The target is an RNA-binding protein from an unclassified Bdellovibrio.

Target sequence: MSEVKPHIVRRTKTIDEVPKSFQGNLPKEQVVEDLKNRIEGLLKMIVEDSNDVGISVVQGERTTVFAVSCQRHNIARILGRKGKTIDAIRTLVTSVTGRYGFRAVVEVPYFEEVKISE

Starting minibinder sequence: SSEEIKEALYQLARDYLEENPDAKLMKAILQVYEQQGAYSEALAEFLLDLIEQTGDEALKEKYEEIMAAQ

Co-folded model of the target and the binder:
Amino acid sequence: MSEVKPHIVRRTKTIDEVPKSFQGNLPKEQVVEDLKNRIEGLLKMIVEDSNDVGISVVQGERTTVFAVSCQRHNIARILGRKGKTIDAIRTLVTSVTGRYGFRAVVEVPYFEEVKISE
Amino acid sequence: SSEEIKEALYQLARDYLEENPDAKLMKAILQVYEQQGAYSEALAEFLLDLIEQTGDEALKEKYEEIMAAQ
């Protein structure tokens, strides 16, 4: 085991001119669009029928909502084992939007069979 | 597949984390990875760098667990 700092590299690892998401000073609208597109792409990779899933953005007065649309049969995959996948997505959203000075949440559809009366 | 999903999630978060160290986010991502039990040297190096930037004790403890399990 040769874990004696194989290299000290925070900023030397691959700092090139290629733009990356969520870096630098970005307007809210760009951050929202980037989050929407990136998360939607991830969700479409999760489900087998990617046409059944999407994200829409609802701008509330104090909270931006990333509303996931999907079919009932997609929900378990989007949540992931023990909800860990959706938890990671929500943490990413909270971290990024907090860094850029606004509040956002991710909403996932409910189980209709249990709450059909609503 | 599940491996593509984990890689995509990590890559997305890595872009953000490179400029915005965030131990809470990294811990959430590691929980997804733990389902597989495999960690690359690249992830271990990234994790060590993040620990240095944040000083997070829980993240450091997780790093030590990963290295001991090799």

All structures and binding effects here were predicted by computation, and none is an experimental finding.

Once I5F/L17G/N20R was made, the binder was predicted to grip the target more tightly than the starting design did. In the binder's first helix, Ile5 had rested against only the target's Ile46, whereas the larger Phe5 also covered Leu42 and Met45, plausibly burying more hydrophobic surface. Loop residue Arg20 made a backbone hydrogen bond to the target's Arg99, despite their like charges, and position 17 made no lasting contact. The pose also shifted, so no single swap could take the credit. This variant became the reference, the design to beat.

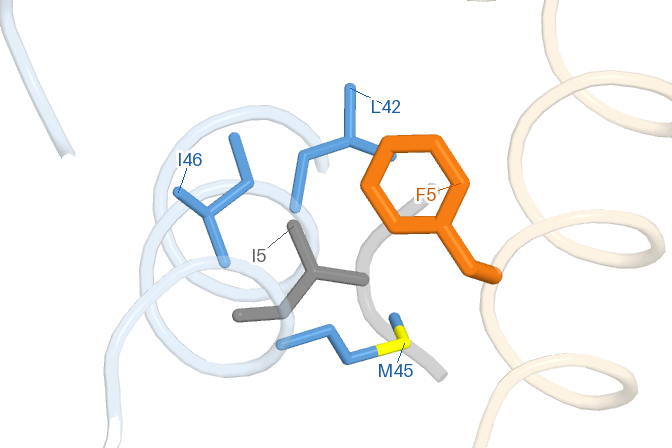
I5F beside the target's Leu42, Met45 and Ile46, with the old side chain gray, the new one orange and target residues blue. Only one of the repeated predictions is pictured each time, with dashes for its possible hydrogen bonds; the description keeps to bonds found in a majority of the models.

A8L/L12V/P21N, compared with the reference, produced much looser predicted binding, with no reliable placement on the target. The binder's Leu12 had lain against the target's Arg38 and Leu92, and the shorter valine may have left a gap. Leucine could also have crowded position 8, where alanine had grazed the target's Leu42 and Met45.

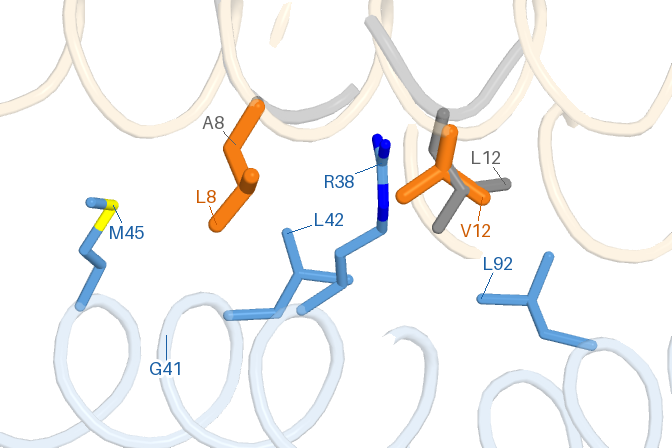
A8L and L12V near the target's Arg38, Leu42, Met45 and Leu92.

The next change was R20E/D22E, and the binder's modelled hold became far looser, leaving no trustworthy pose. In the binder's loop, Asp22 had hydrogen-bonded to the target's Ser95 and formed a salt bridge with Arg99. Glutamate keeps that charge, but its extra length may have spoiled the geometry.

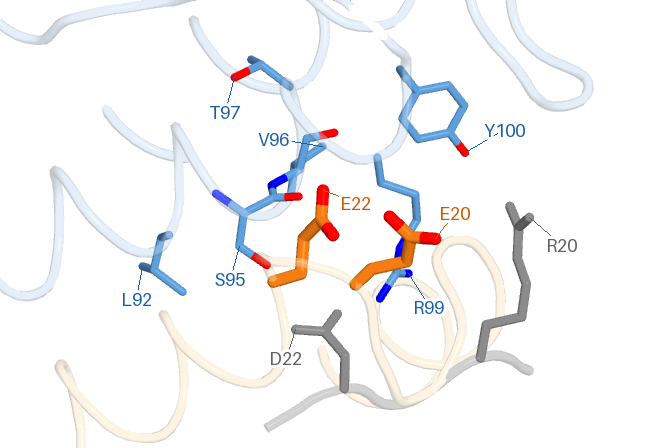
R20E and D22E near the target's Ser95, Arg99 and Tyr100.

For A28L/Q36T, the prediction was that it bound much worse, and its position was uncertain. In the binder's second helix, Ala28 had sat against the target's Thr91 and Leu92, perhaps with no room for leucine. Gln36 had touched the target's Ile46 and hydrogen-bonded to Thr85, a reach threonine might not match.

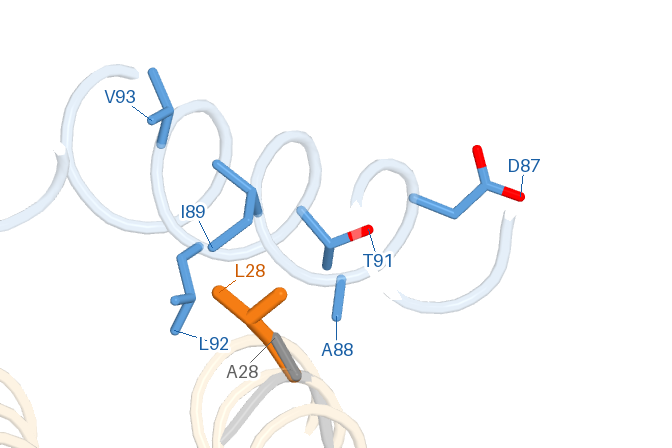
A28L near the target's Ala88, Thr91 and Leu92.

With F5I/P21K, the binder likely ranked below the reference. The restored Ile5 met the target's Leu42 and Met45 but missed Ile46, consistent with the ring covering this patch better. Lys21 lost the proline's faint contact with the target's Arg99, and backbone hydrogen bonds to the target from Arg20 and Leu25 disappeared, so a disturbed loop may have contributed too.

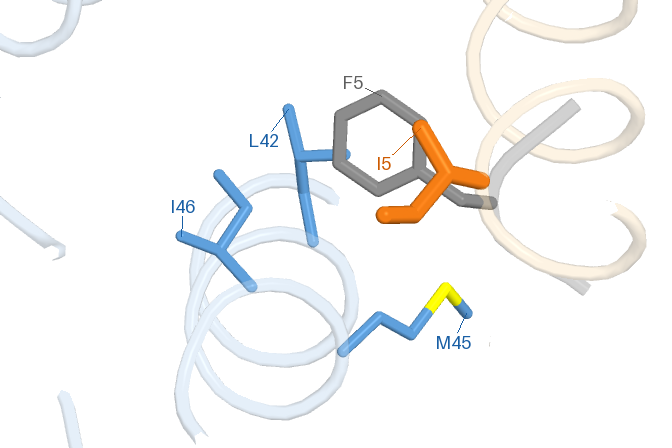
F5I beside the target's Leu42, Met45 and Ile46.

Once F5S/L9Q/V32D was made, the predicted grip was far looser than the reference's, and no dependable complex emerged. Each swap put a polar group where the binder had faced hydrophobic target residues: Phe5 at Leu42, Met45 and Ile46, Leu9 lightly at Leu42, and Val32 lightly at Ala88, Ile89 and Leu92. Stripping water from polar groups without offering them partners is costly, which could explain the loss.

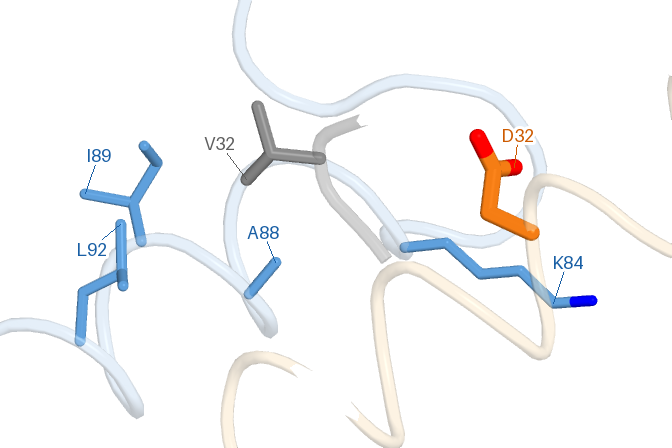
V32D near the target's Lys84, Ala88, Ile89 and Leu92.

F5Q/K24E produced much looser computed binding than the reference, without a credible pose. Glutamine replaced the ring on the target's hydrophobic patch. At the start of the binder's second helix, Lys24 had lain along the target's Thr91, Thr94 and Ser95 and hydrogen-bonded to Thr94, a role the shorter, acidic glutamate might not fill.

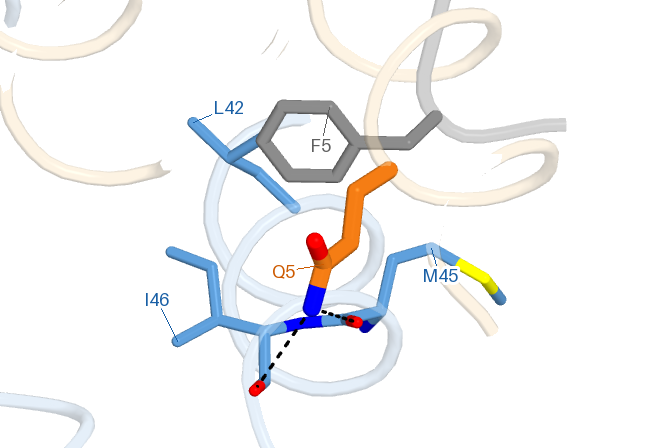
F5Q beside the target's Leu42, Met45 and Ile46.

The change L9W/D15L/L25K made the predicted hold far looser, and the binder could not be placed with confidence. Leucine could not reproduce the salt bridge from the binder's Asp15 to the target's Arg38. Lysine brought charge to where Leu25 had met the target's Ser95, and tryptophan added considerable bulk at position 9. Any of these might have been responsible.

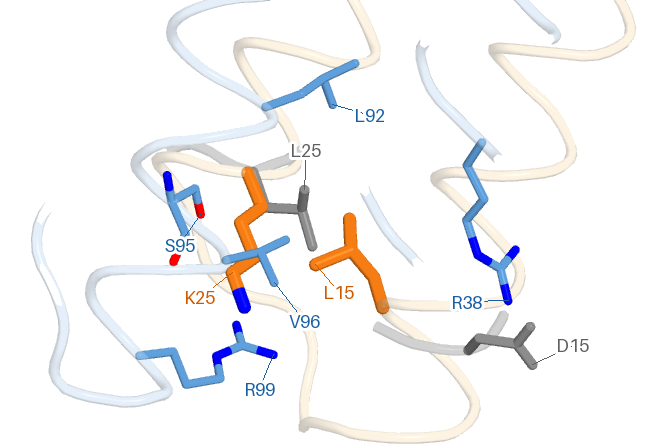
D15L and L25K near the target's Arg38, Ser95 and Arg99.

As for E4K/R20E, it was predicted to bind much worse, with its pose unresolved. The binder's Glu4 had only brushed the target's Met45. Charge alone would suggest that Glu20 should suit the target's Arg99, yet both variants carrying it fared badly, each with a second swap. The contacts did not explain why.

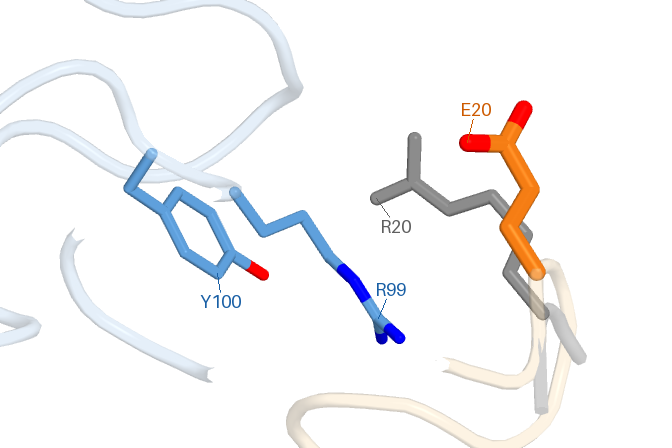
R20E near the target's Arg99 and Tyr100.

With L12F/Q31R, the binder likely ranked above the reference. Phe12 kept the leucine's contacts with the target's Arg38 and Leu92 and extended to Leu35 and Val96, suggesting that the ring filled this largely hydrophobic site more fully. In the second helix, Arg31 hydrogen-bonded to the target's Thr91, whereas Gln31 had touched Ala88 and bonded to the backbone of Lys84. Both swaps passed into the new reference.

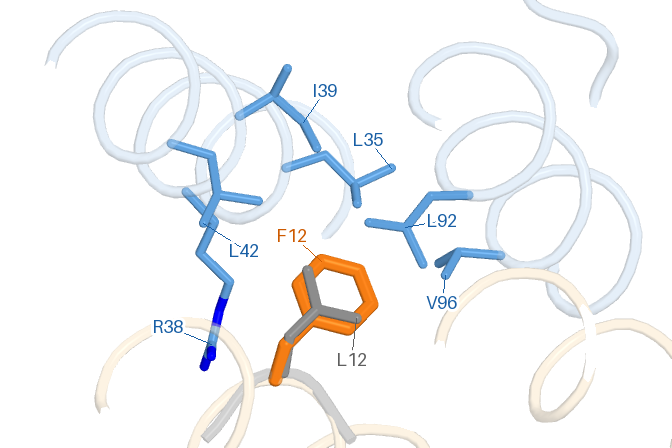
L12F among the target's Leu35, Arg38, Leu92 and Val96.

Once R14K/R31Q was made, the binder was expected to grip more tightly than the reference. The restored Gln31 gave up the hydrogen bond to the target's Thr91 and only skimmed Ala88, while position 14 stayed off the interface. The binder's Ile29 newly met the target's Leu92, but the contacts offered little other explanation. Arg31 appeared dispensable, which pointed to Phe12 as the likelier source of the previous gain. This variant became the reference.

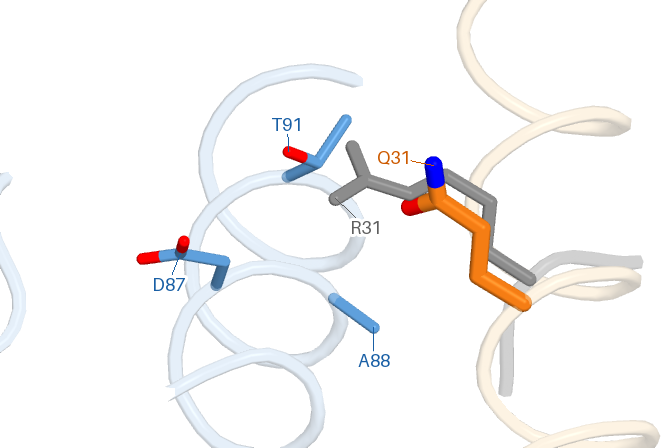
R31Q near the target's Asp87, Ala88 and Thr91.

V32F/Q36F, set against this reference, produced much looser predicted binding. Phe32 pressed against the target's Ala88, Ile89 and Leu92, which valine had only grazed. However, Phe36 kept the contact with the target's Ile46 without the hydrogen bond to Thr85, the pose moved, and the binder's Ile29 left the target's Leu92. The added bulk may have displaced the second helix, a reminder that more local contact need not improve the overall fit.

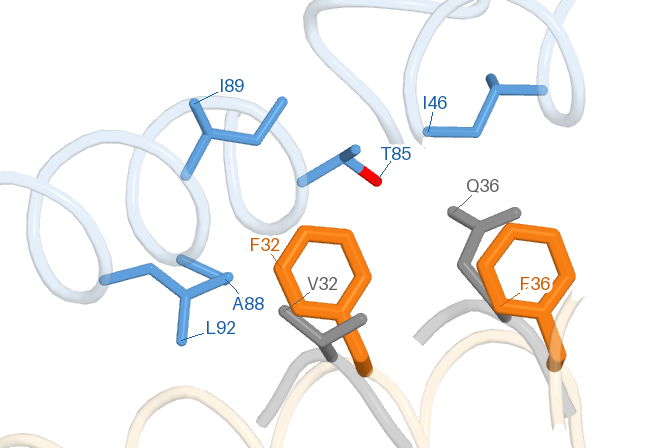
V32F and Q36F against the target's Ile46, Thr85, Ala88, Ile89 and Leu92.

The change I29Y/V32F/Q36F left the modelled hold far looser than the reference's. Tyr29 made only glancing contact with the target's Leu92, where isoleucine had sat firmly. The pose again shifted and the hydrogen bond to the target's Thr85 was missing. A new salt bridge from the binder's Glu34 to the target's Lys84 apparently could not compensate.

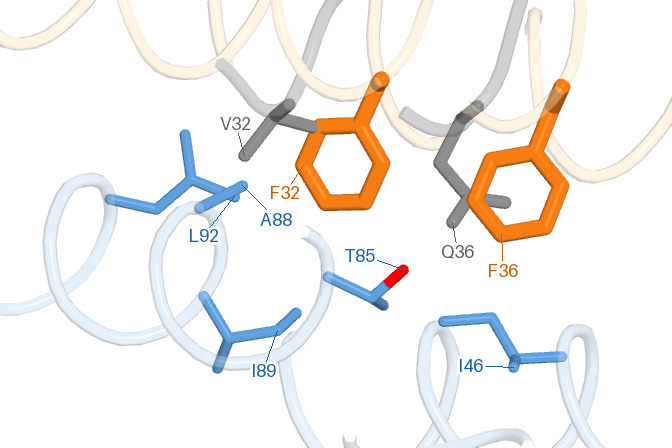
V32F and Q36F near the target's Ile46, Thr85, Ala88, Ile89 and Leu92.

For Q11A/I29Y/Q53R, the forecast was much worse binding, with no convincing placement. The binder's Gln11 had made a backbone hydrogen bond to the target's Arg38, while Gln53, in the third helix, had no stable target contact. Tyrosine may have been too large for the space Ile29 occupied beside the target's Leu92.

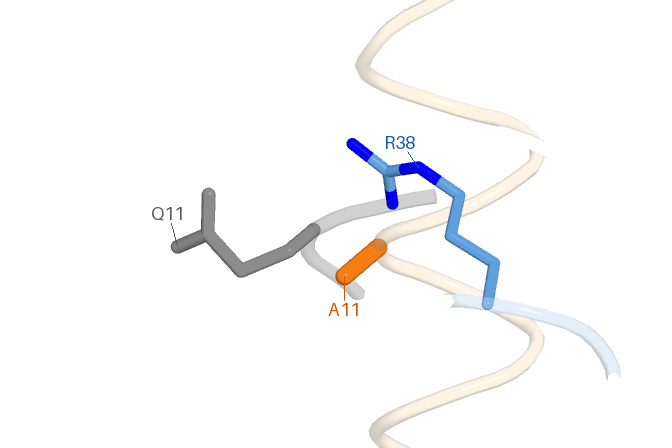
Q11A beside the target's Arg38.

With E4Q/F5M/Y16R, the binder likely ranked far below the reference, and its pose was unreliable. The binder's Tyr16 had nestled among the target's Phe22, Leu35, Arg38, Val96 and Tyr100, hydrogen-bonding to Asp34 and, through the backbone, to Arg99. Arginine would put positive charge in that partly hydrophobic pocket, close to target arginines. The simultaneous loss of the Phe5 ring could also have mattered.

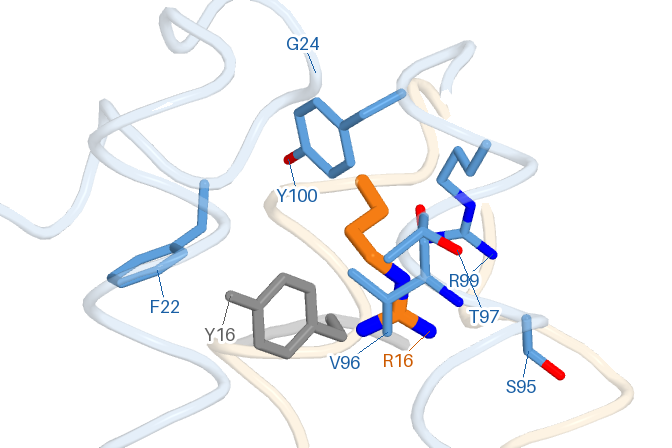
Y16R near the target's Phe22, Val96, Arg99 and Tyr100.

Once E19L/L25I was made, the computed grip was much looser than the reference's. Leu19 lost the glutamate's contact with the target's Gln23, while Ile25 touched the target's Leu92 as well as Ser95. The binder moved, separating Phe12 from the target's Val96 and breaking Arg20's backbone bond to Arg99. Small changes in and beside the loop seemed able to unsettle contacts elsewhere.

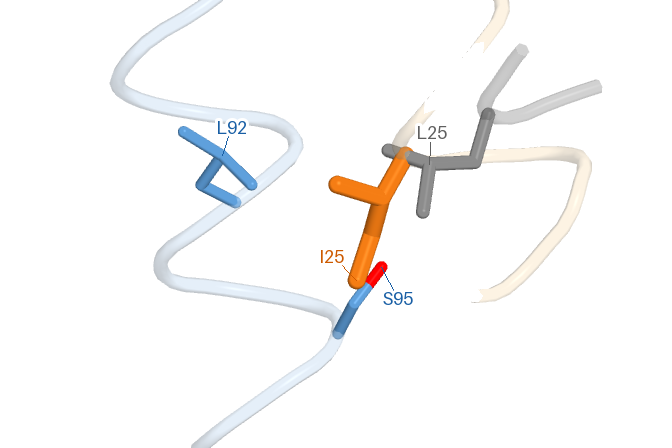
L25I beside the target's Leu92 and Ser95.

Q11A/Q53R produced predicted binding about equivalent to that of the reference, which was retained. Ala11 lost the hydrogen bond and only brushed the target's Arg38, and Arg53 stayed clear of the interface. Because this pair was tolerated, I29Y was the likely cause of the large loss when all three were combined.

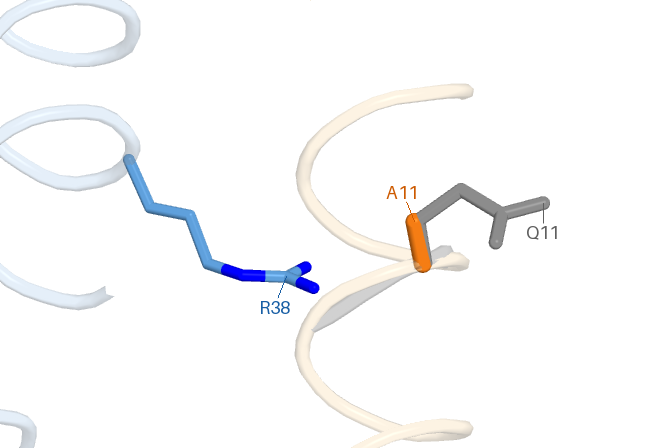
Q11A next to the target's Arg38.

The change D15L/P21G made the predicted hold far looser. Leu15 still touched the target's Arg38 but lost the salt bridge and the contact with Phe22. Gly21 no longer reached the target's Arg99 and may have made the loop more flexible, and the pose shifted. Both variants containing D15L fared badly, consistent with Arg38 favoring an acidic partner, though neither isolated the swap.

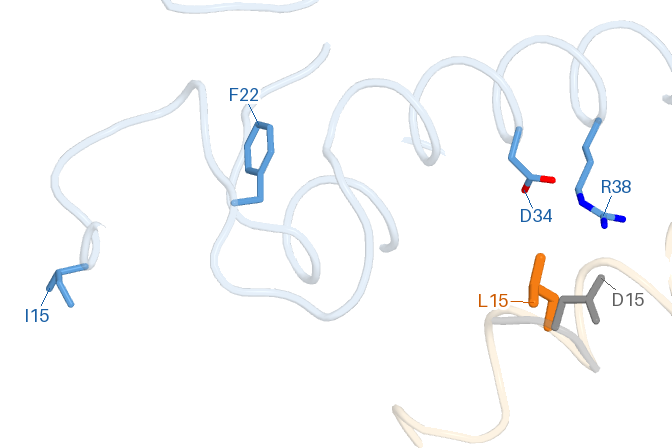
D15L near the target's Ile15, Phe22, Asp34 and Arg38.

As for Q11E/Y16M, it was predicted to bind much worse, without a reliable pose. Methionine is hydrophobic but lacks both the ring and the hydroxyl with which the binder's Tyr16 had filled its pocket and reached the target's Asp34. Since position 11 had tolerated alanine, Y16M was the stronger suspect, although the new charge on Glu11 could not be excluded.

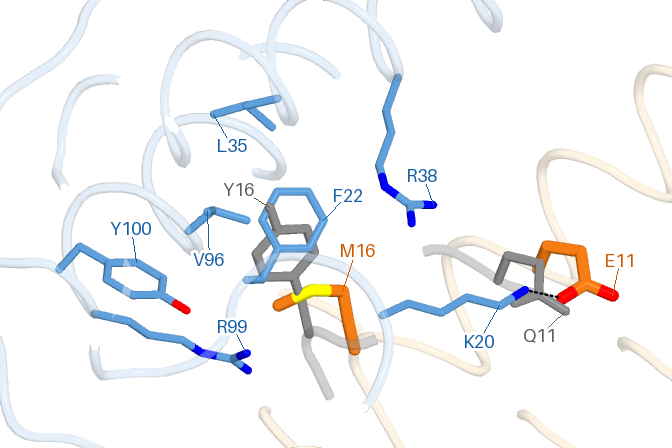
Q11E and Y16M near the target's Phe22, Leu35, Arg38, Val96 and Tyr100.

The best design overall carried I5F/L12F/R14K/L17G/N20R. It was predicted to bind far better than the starting design, with a confidently modelled interface.

Final sequence: SSEEFKEALYQFAKDYGEERPDAKLMKAILQVYEQQGAYSEALAEFLLDLIEQTGDEALKEKYEEIMAAQ

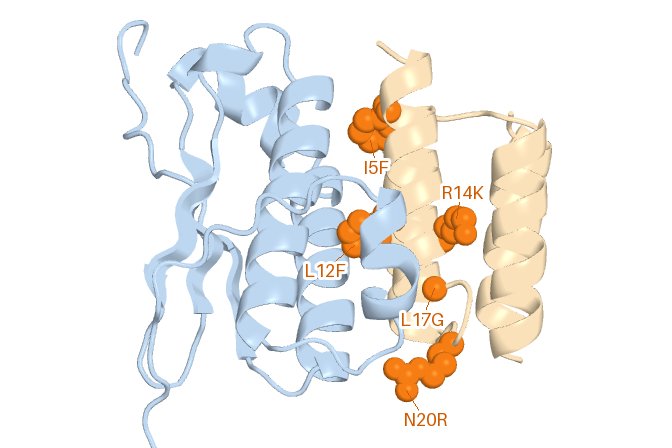
The final complex, with the target pale blue, the binder pale orange and side chains that differ from the start as orange spheres.

For this target, the predictions favored aromatic side chains along the binder's first helix: Phe5 over the target's Leu42, Met45 and Ile46, Phe12 among Leu35, Arg38, Leu92 and Val96, and Tyr16 in the neighboring pocket, bonded to Asp34. Around these they favored the binder's Asp15 and Asp22 as partners for the target's Arg38 and Arg99, and a loop retaining Glu19, Arg20 and Pro21. On the second helix they favored modest hydrophobic residues (Leu25, Ala28, Ile29 and Val32), flanked by Lys24 and Gln36 hydrogen-bonding to the target's Thr94 and Thr85.

The predictions argued against polar groups facing the hydrophobic patches, losing the first helix's rings, glutamate at binder position 20, and extra bulk at positions 28, 29, 32 and 36. Because swaps always came in groups, these preferences remain inferences about individual positions.